The target is a type II toxin-antitoxin system PemK/MazF family toxin from Leptospira.

Target sequence: MIKGDIGLFELPRQGGHEQEGMRPAIIVSYQNNCNHNMLMVIPITSNLTATRYPNTIELIPSTENGLTKPSIALIFQLRSISKNRFKKHLGKLSLQDLNYINLNMKALLQI

Starting binder: SKALNYLMKMAREYMKELNEKEFFEMLLFLVQLVVDLLGISDKLFKKFKKEAKKYEKDKEKLIKVFEKYMKKILAQ

Backbone model:
């Protein structure tokens, strides 16, 4: 599990009865000796109305990234998640898409 | 700064949601992520990691250490 990988995650409840389930997400954290329980991820949705929110980018499906339909990366939902929620590797972002993700994370964090 | 305010808001939310071990790991990730996004060396991250480990079980001190190093990182 390395930065830029797309995995299928069992997303946890967010303080309520909001929809949960198996959703793709981009891993954006690095592995190190102190961080073997948690990841940072950006959730992905196929609900294209999400483009109405700031800090989103469109992902085009490809064999390399493993997405099967047009999808939206929800950078504003950048979050931590237990590694135990990782269920399946789907693919890997292209360098171009990873660069877009990085630029949007900088914008989100105002750096 | 706006960046520091945003990062401290994120850290305070994690402090409420996560246990001590999870919070420590999350702050390591957040500092490492910011250093990487800024494209600077990992020197300050390594210093943060070493100091933060001393307070791994004390969230109040840990978030103060996070703020100290984030100020240094953002001043680059």
């Amino acid at each position: 599990m390395i930065k830029g990988d797309i995995g299928l995650f069992e997303l946890p409840r967010q303080g309520g009865h909001e929809q949960e389930g198996m959703r793709p997400a981009i891993i954006v954290s690095y592995q190190n000796n102190c961080n073997h329980n948690m990841l940072m991820v950006i959730p992905i949705t196929s609900n294209l109305t999400a483009t109405r929110y700031p800090n989103t980018i469109e992902l085009i499906p490809s064999t390399e990234n493993g997405l099967t339909k047009p999808s939206i990366a929800l950078i504003f939902q950048l979050r931590s998640i237990s590694k135990n929620r990782f269920k399946k590797h789907l693919g890997k972002l292209s360098l171009q898409d990873l660069n877009y993700i990085n630029l949007n994370m900088k914008a989100l964090l105002q750096i | 700064s706006k960046a520091l305010n945003y990062l401290m808001k994120m850290a305070r939310e994690y402090m409420k949601e996560l246990n001590e071990k999870e919070f420590f790991e999350m702050l390591l990730f957040l500092v490492q992520l910011v250093v990487d996004l800024l494209g600077i060396s990992d020197k300050l991250f390594k210093k943060f990691k070493k100091e933060a480990k001393k307070y791994e079980k004390d969230k109040e001190k840990l978030i103060k250490v996070f703020e100290k190093y984030m100020k240094k990182i953002l001043a680059q």

None of these binders has been made or tested; all structures and binding effects are predictions.

## Round 1: Position 3

Ala3, in the binder's first helix, rests against the target's Gln110 and is changed to Ile. This mutation is a large setback for predicted binding, so the starting design remains the running best. The complex has no reliable modelled pose, which leaves the cause uncertain, though a branched side chain may simply not fit here.

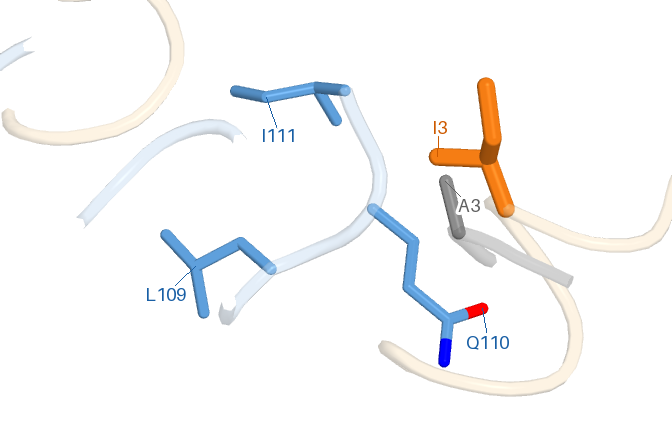
Ala3 to Ile near target Leu109, Gln110 and Ile111, with the old side chain gray, the new one orange and target residues blue. Dashes in these pictures mark polar contacts in a single prediction; only those that persist from model to model count as bonds in the text.

## Round 2: Position 14

Tyr14, also in helix 1, grazes the target's Met40, Leu78, Arg79 and Ser80. With Tyr14 to Ile, the binder is expected to hold the target less firmly, and Tyr stays. Ile makes no lasting contact, and binder Glu25 loses its hydrogen bond to target Asn37. Such light original contacts do not clearly explain the decline.

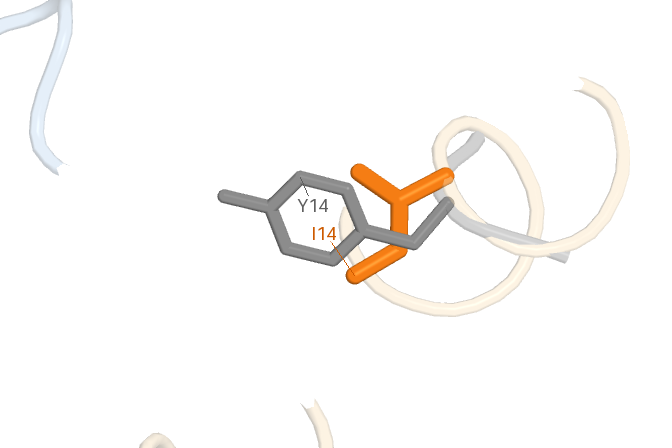
Tyr14 to Ile, with the old binder overlaid on the new pose and no target residue near enough to draw.

## Round 3: Position 6

Tyr6, in helix 1, lies against the target's Leu108 and Leu109. Once Tyr6 to Val is in the sequence, predicted affinity is higher, making this the running best. Val touches target Leu109 and Gln110, and binder Met10 now reaches Leu109 too. Removing the bulky ring probably lets the helix settle against the target.

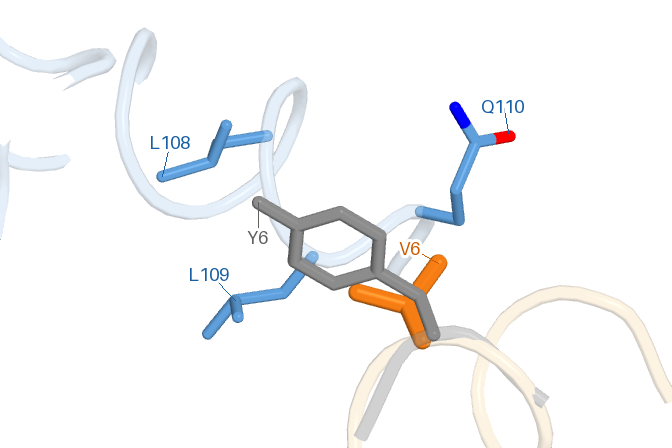
Tyr6 to Val beside target Leu108, Leu109 and Gln110.

## Round 4: Position 26

Met26, in helix 2, contacts the target's Met40 and Ser80. As for Met26 to Phe, the binder ends up binding about as well in the model, and Met is retained. Phe keeps only Ser80, suggesting that the Met40 contact is dispensable.

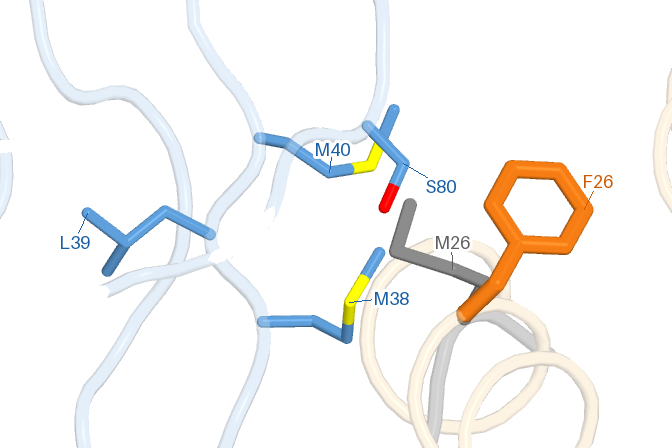
Met26 to Phe near target Met38, Leu39, Met40 and Ser80.

## Round 5: Position 74

Leu74, in helix 4, only brushes the target's Ile111. The Leu74 to Phe variant shows essentially unchanged predicted binding and is set aside. Phe is just as peripheral. Elsewhere, gains in packing on target Leu78 and Leu109 may offset binder Glu25's lost hydrogen bonds and Phe29's lost contact with target Ser29.

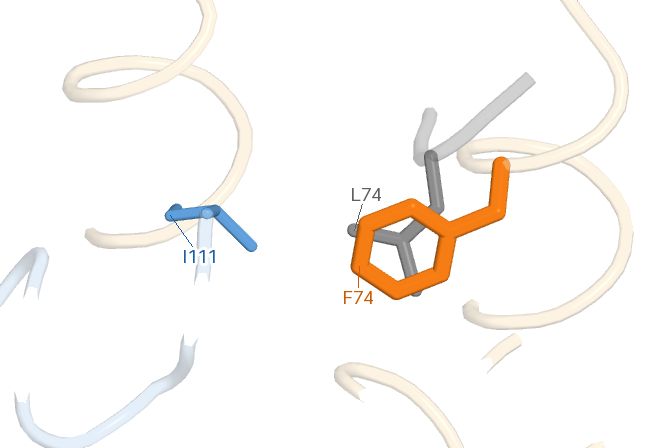
Leu74 to Phe near target Ile111.

## Round 6: Position 34

Val34, in helix 2, sits against the target's Ile111. Introduced into this binder, Val34 to Ile is a major setback for computed binding and is dropped. Ile touches target Leu109 as well as Ile111, and binder Leu33 gains target Met40, while the Glu25 bond to target Asn37 disappears. The extra carbon may crowd an already snug site.

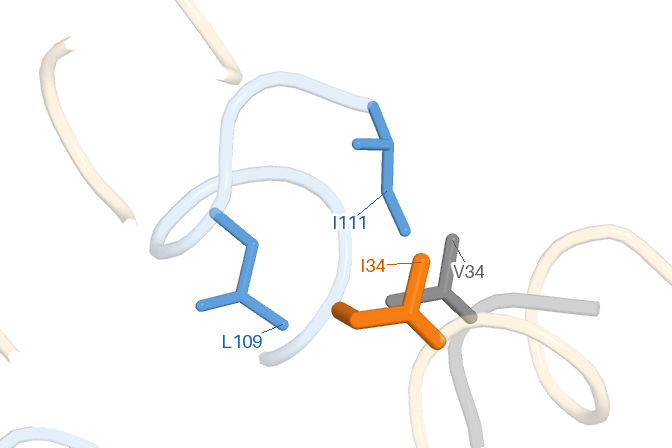
Val34 to Ile beside target Leu109 and Ile111.

## Round 7: Position 38

Leu38, in helix 2, also leans on the target's Ile111. With Leu38 to Phe, the modelled binder holds the target far less firmly, so Leu stays. Phe still touches Ile111, and binder Glu25 again loses its bond to target Asn37. That loss was tolerated in round 5, so a poorly fitting rigid ring is the likelier explanation.

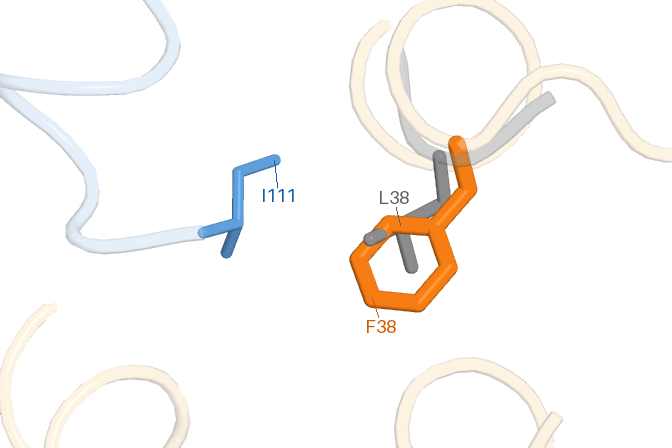
Leu38 to Phe beside target Ile111.

## Round 8: Position 28

Leu28, in helix 2, touches the target's Cys34. Once Leu28 to Val is added, affinity is predicted to rise, and this becomes the running best. Val has no steady partner on the target, so contacts alone do not explain the gain. A shorter side chain may leave more room for the loop around Cys34.

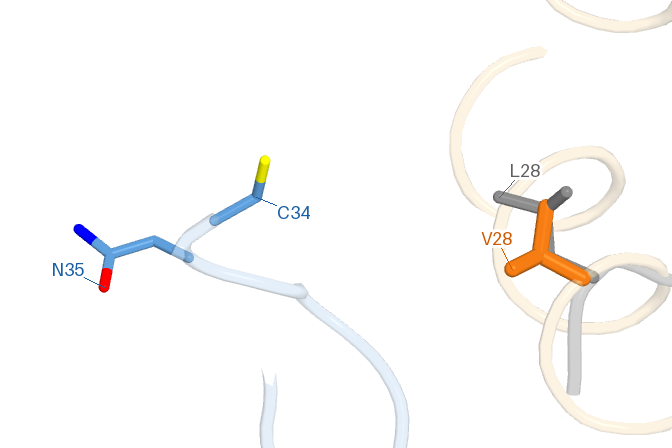
Leu28 to Val near target Cys34 and Asn35.

## Round 9: Position 29

Phe29, in helix 2, now lies against the target's Ser29, His36 and Met38. As for Phe29 to Asp, the binder ends up with better predicted binding, and the mutation joins the running best. Asp29 hydrogen bonds to target Gln31, His36 and the Leu39 backbone, bonds through its own backbone to Ser29, and packs against His36 and Met40. A small carboxylate apparently satisfies polar groups that a phenyl ring could only cover.

The neighbours adjust too. Binder Tyr14 and Lys21 gain hydrogen bonds to the backbones of target Ser80 and Asn35, respectively, and Val28 meets target Gln31. Binder Glu25 gives up a bond to target Asn37, and Met26 leaves target Met38 and Met40.

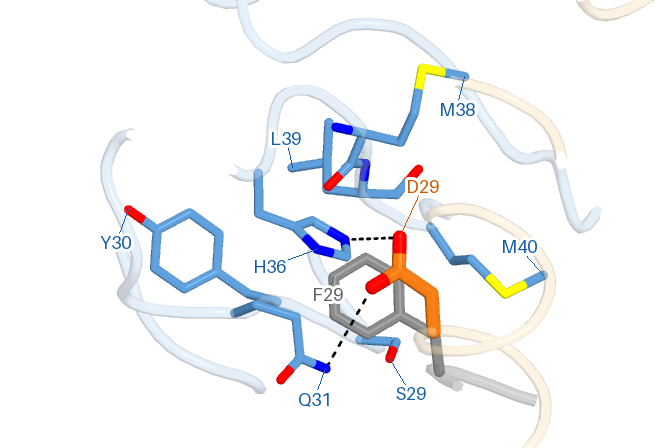
Phe29 to Asp among target Ser29, Gln31, His36, Met38, Leu39 and Met40.

## Round 10: Position 10

Met10, in helix 1, reaches the target's Leu109. The Met10 to Leu variant shows much the same computed binding, and Met is kept. The shorter Leu has no consistent target contact, so this one seems to contribute little.

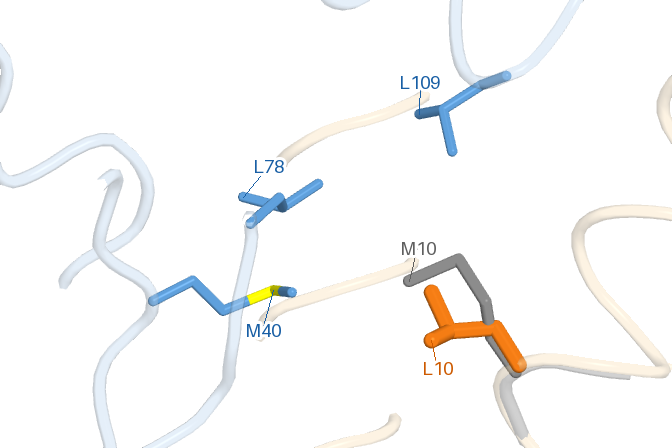
Met10 to Leu near target Met40, Leu78 and Leu109.

## Round 11: Position 14

Tyr14 now rests on the target's Arg79 and Ser80 and hydrogen bonds to the Ser80 backbone. Introduced into this binder, Tyr14 to Asp is neutral for predicted binding and is not adopted. Asp merely grazes Ser80, so the ring appears inessential. The contrast with Ile may reflect a preference for polar groups at this edge, or the mutations accepted since round 2.

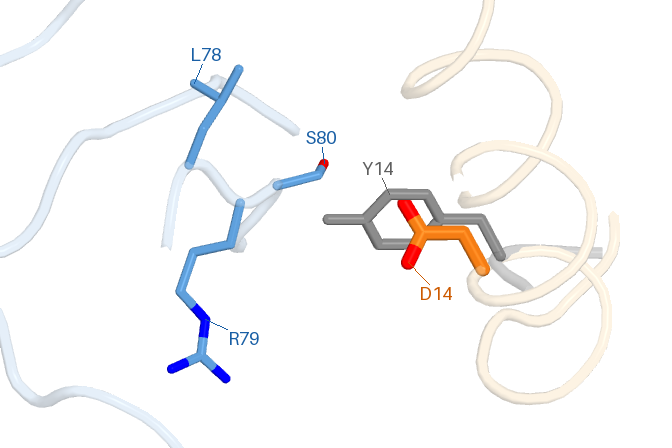
Tyr14 to Asp near target Leu78, Arg79 and Ser80.

## Round 12: Position 37

Leu37, in helix 2, nestles among the target's Asn102, Met105, Lys106 and Ile111. With Leu37 to Asp, the binder is predicted to hold the target much less firmly, and Leu remains. Asp keeps only Lys106, through packing and a hydrogen bond from its own backbone. Polar contacts also rearrange around binder Asp29 and Gln32. Unlike position 29, this site probably needs hydrophobic bulk and penalizes a buried charge.

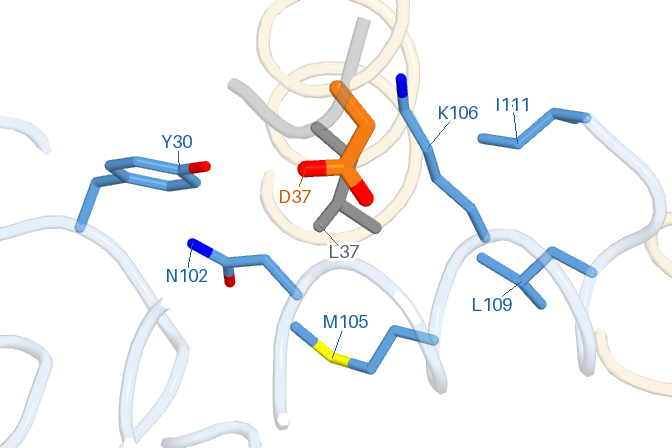
Leu37 to Asp near target Asn102, Met105, Lys106, Leu109 and Ile111.

## Round 13: Position 74

Leu74 still makes only glancing contact with the target's Ile111. Once Leu74 to Ile is in place, expected affinity is about the same, and the running best stands. Ile has no lasting target contact. Together with the Phe result, this suggests a position outside the working interface.

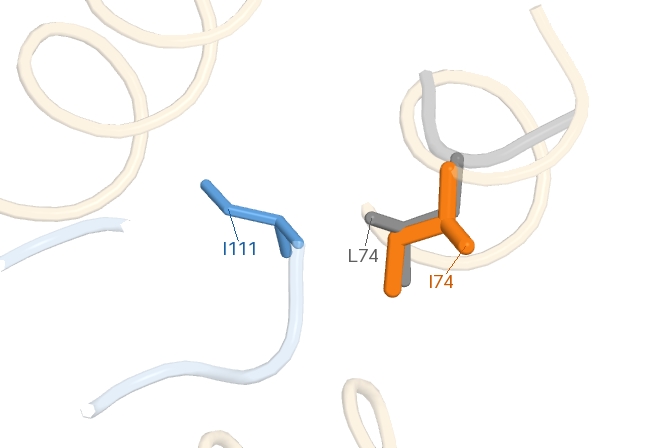
Leu74 to Ile near target Ile111.

## Round 14: Position 6

Val6 touches the target's Leu109 and Gln110. As for Val6 to Asn, the modelled binder ends up binding about as well, so Val stays. Asn trades that packing for a hydrogen bond to the target's Leu108 backbone, and binder Lys2 slips off Gln110. Compact size seems to matter more here than polarity.

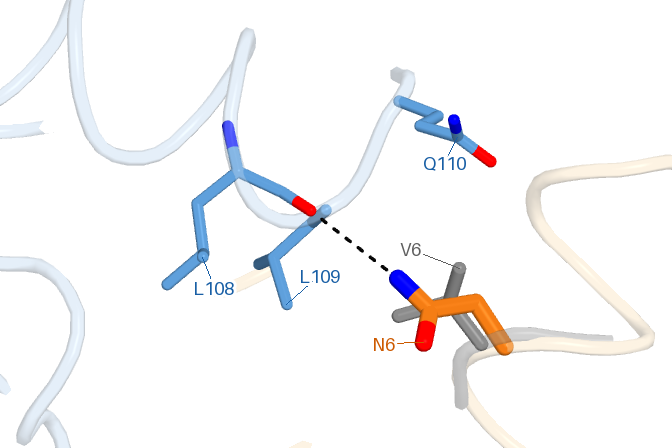
Val6 to Asn beside target Leu108, Leu109 and Gln110.

## Round 15: Position 33

Leu33, in helix 2, fits against the target's Val28, Leu78 and Met105. The Leu33 to Ser variant shows sharply reduced predicted binding and is discarded. Ser only skims target Val28, Ser29 and Met40, and binder Asp29 loses its backbone bond to Ser29. A new salt bridge from binder Asp36 to target Lys3 apparently cannot compensate for leaving a hydrophobic pocket unfilled.

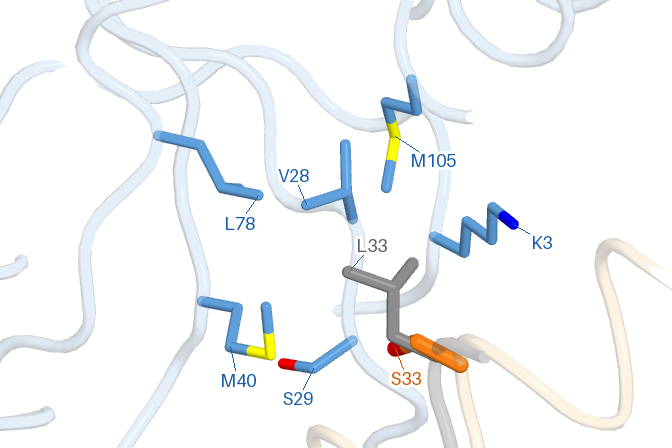
Leu33 to Ser near target Lys3, Val28, Ser29, Met40, Leu78 and Met105.

## Round 16: Position 21

Lys21, early in helix 2, hydrogen bonds to the backbone of the target's Asn35. Introduced into this binder, Lys21 to Ile is a neutral change for computed binding and is not carried forward. Ile has no stable contact. The bond was probably worth little, as is common where water competes at an interface's rim.

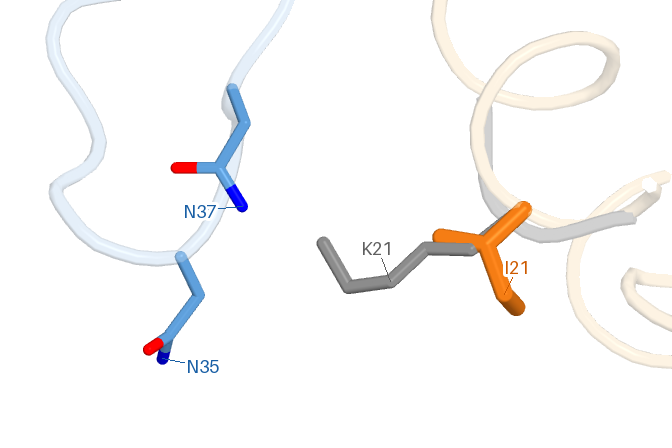
Lys21 to Ile near target Asn35 and Asn37.

## Round 17: Position 25

Glu25, in helix 2, lies against the target's His36 and Met38, bonding to the Asn37 and Met38 backbones and, through its own backbone, to His36. With Glu25 to Gln, the binder is expected to hold the target about as firmly, and Glu is retained. Gln preserves these contacts and takes over the Asn35 backbone bond from binder Lys21, while binder Asp36 pairs with target Lys3. Hydrogen bonding therefore seems to matter more than charge.

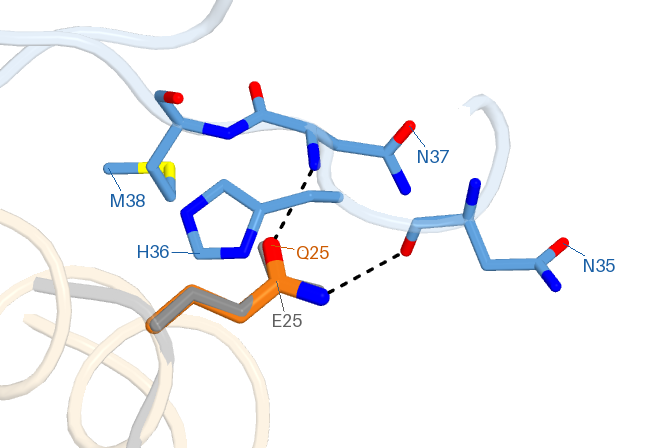
Glu25 to Gln beside target Asn35, His36, Asn37 and Met38.

## What the target wants

The overall best is the round 9 design, carrying Tyr6 to Val, Leu28 to Val and Phe29 to Asp. Its predicted binding is far better than the starting design's, and its interface is modelled with confidence.

Final binder: SKALNVLMKMAREYMKELNEKEFFEMLVDLVQLVVDLLGISDKLFKKFKKEAKKYEKDKEKLIKVFEKYMKKILAQ

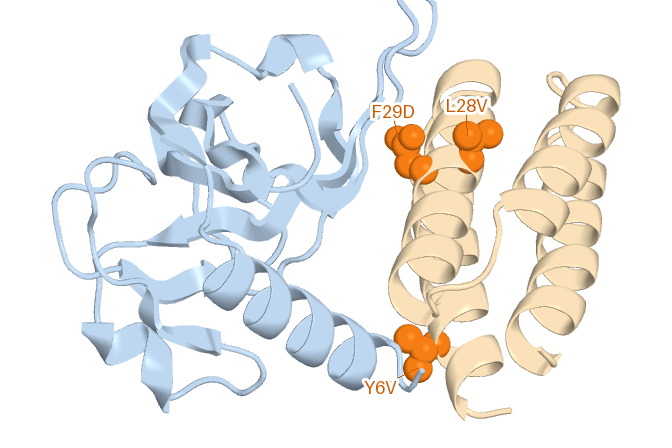
The final complex, with the target pale blue, the binder pale orange and the mutated side chains as orange spheres.

The predictions favor a binder whose second helix presents hydrophobic and polar sections. Binder Leu33 and Leu37 cover the patch formed by target Val28, Leu78, Met105 and Ile111, with Val34 and Leu38 closely fitted near Ile111. Earlier in that helix, Asp29 and either Glu or Gln at 25 hydrogen bond with the target's stretch from Ser29 to Leu39, and Val is preferred to Leu at 28.

In helix 1, the predictions favor compact residues facing target Leu108 to Gln110: Ala at 3 and Val or Asn at 6. Binder positions 10, 21, 26 and 74 tolerate the replacements tried. The changes to avoid are small polar or charged residues at 33 and 37, extra bulk at 3, 6, 34 and 38, and possibly Ile at 14.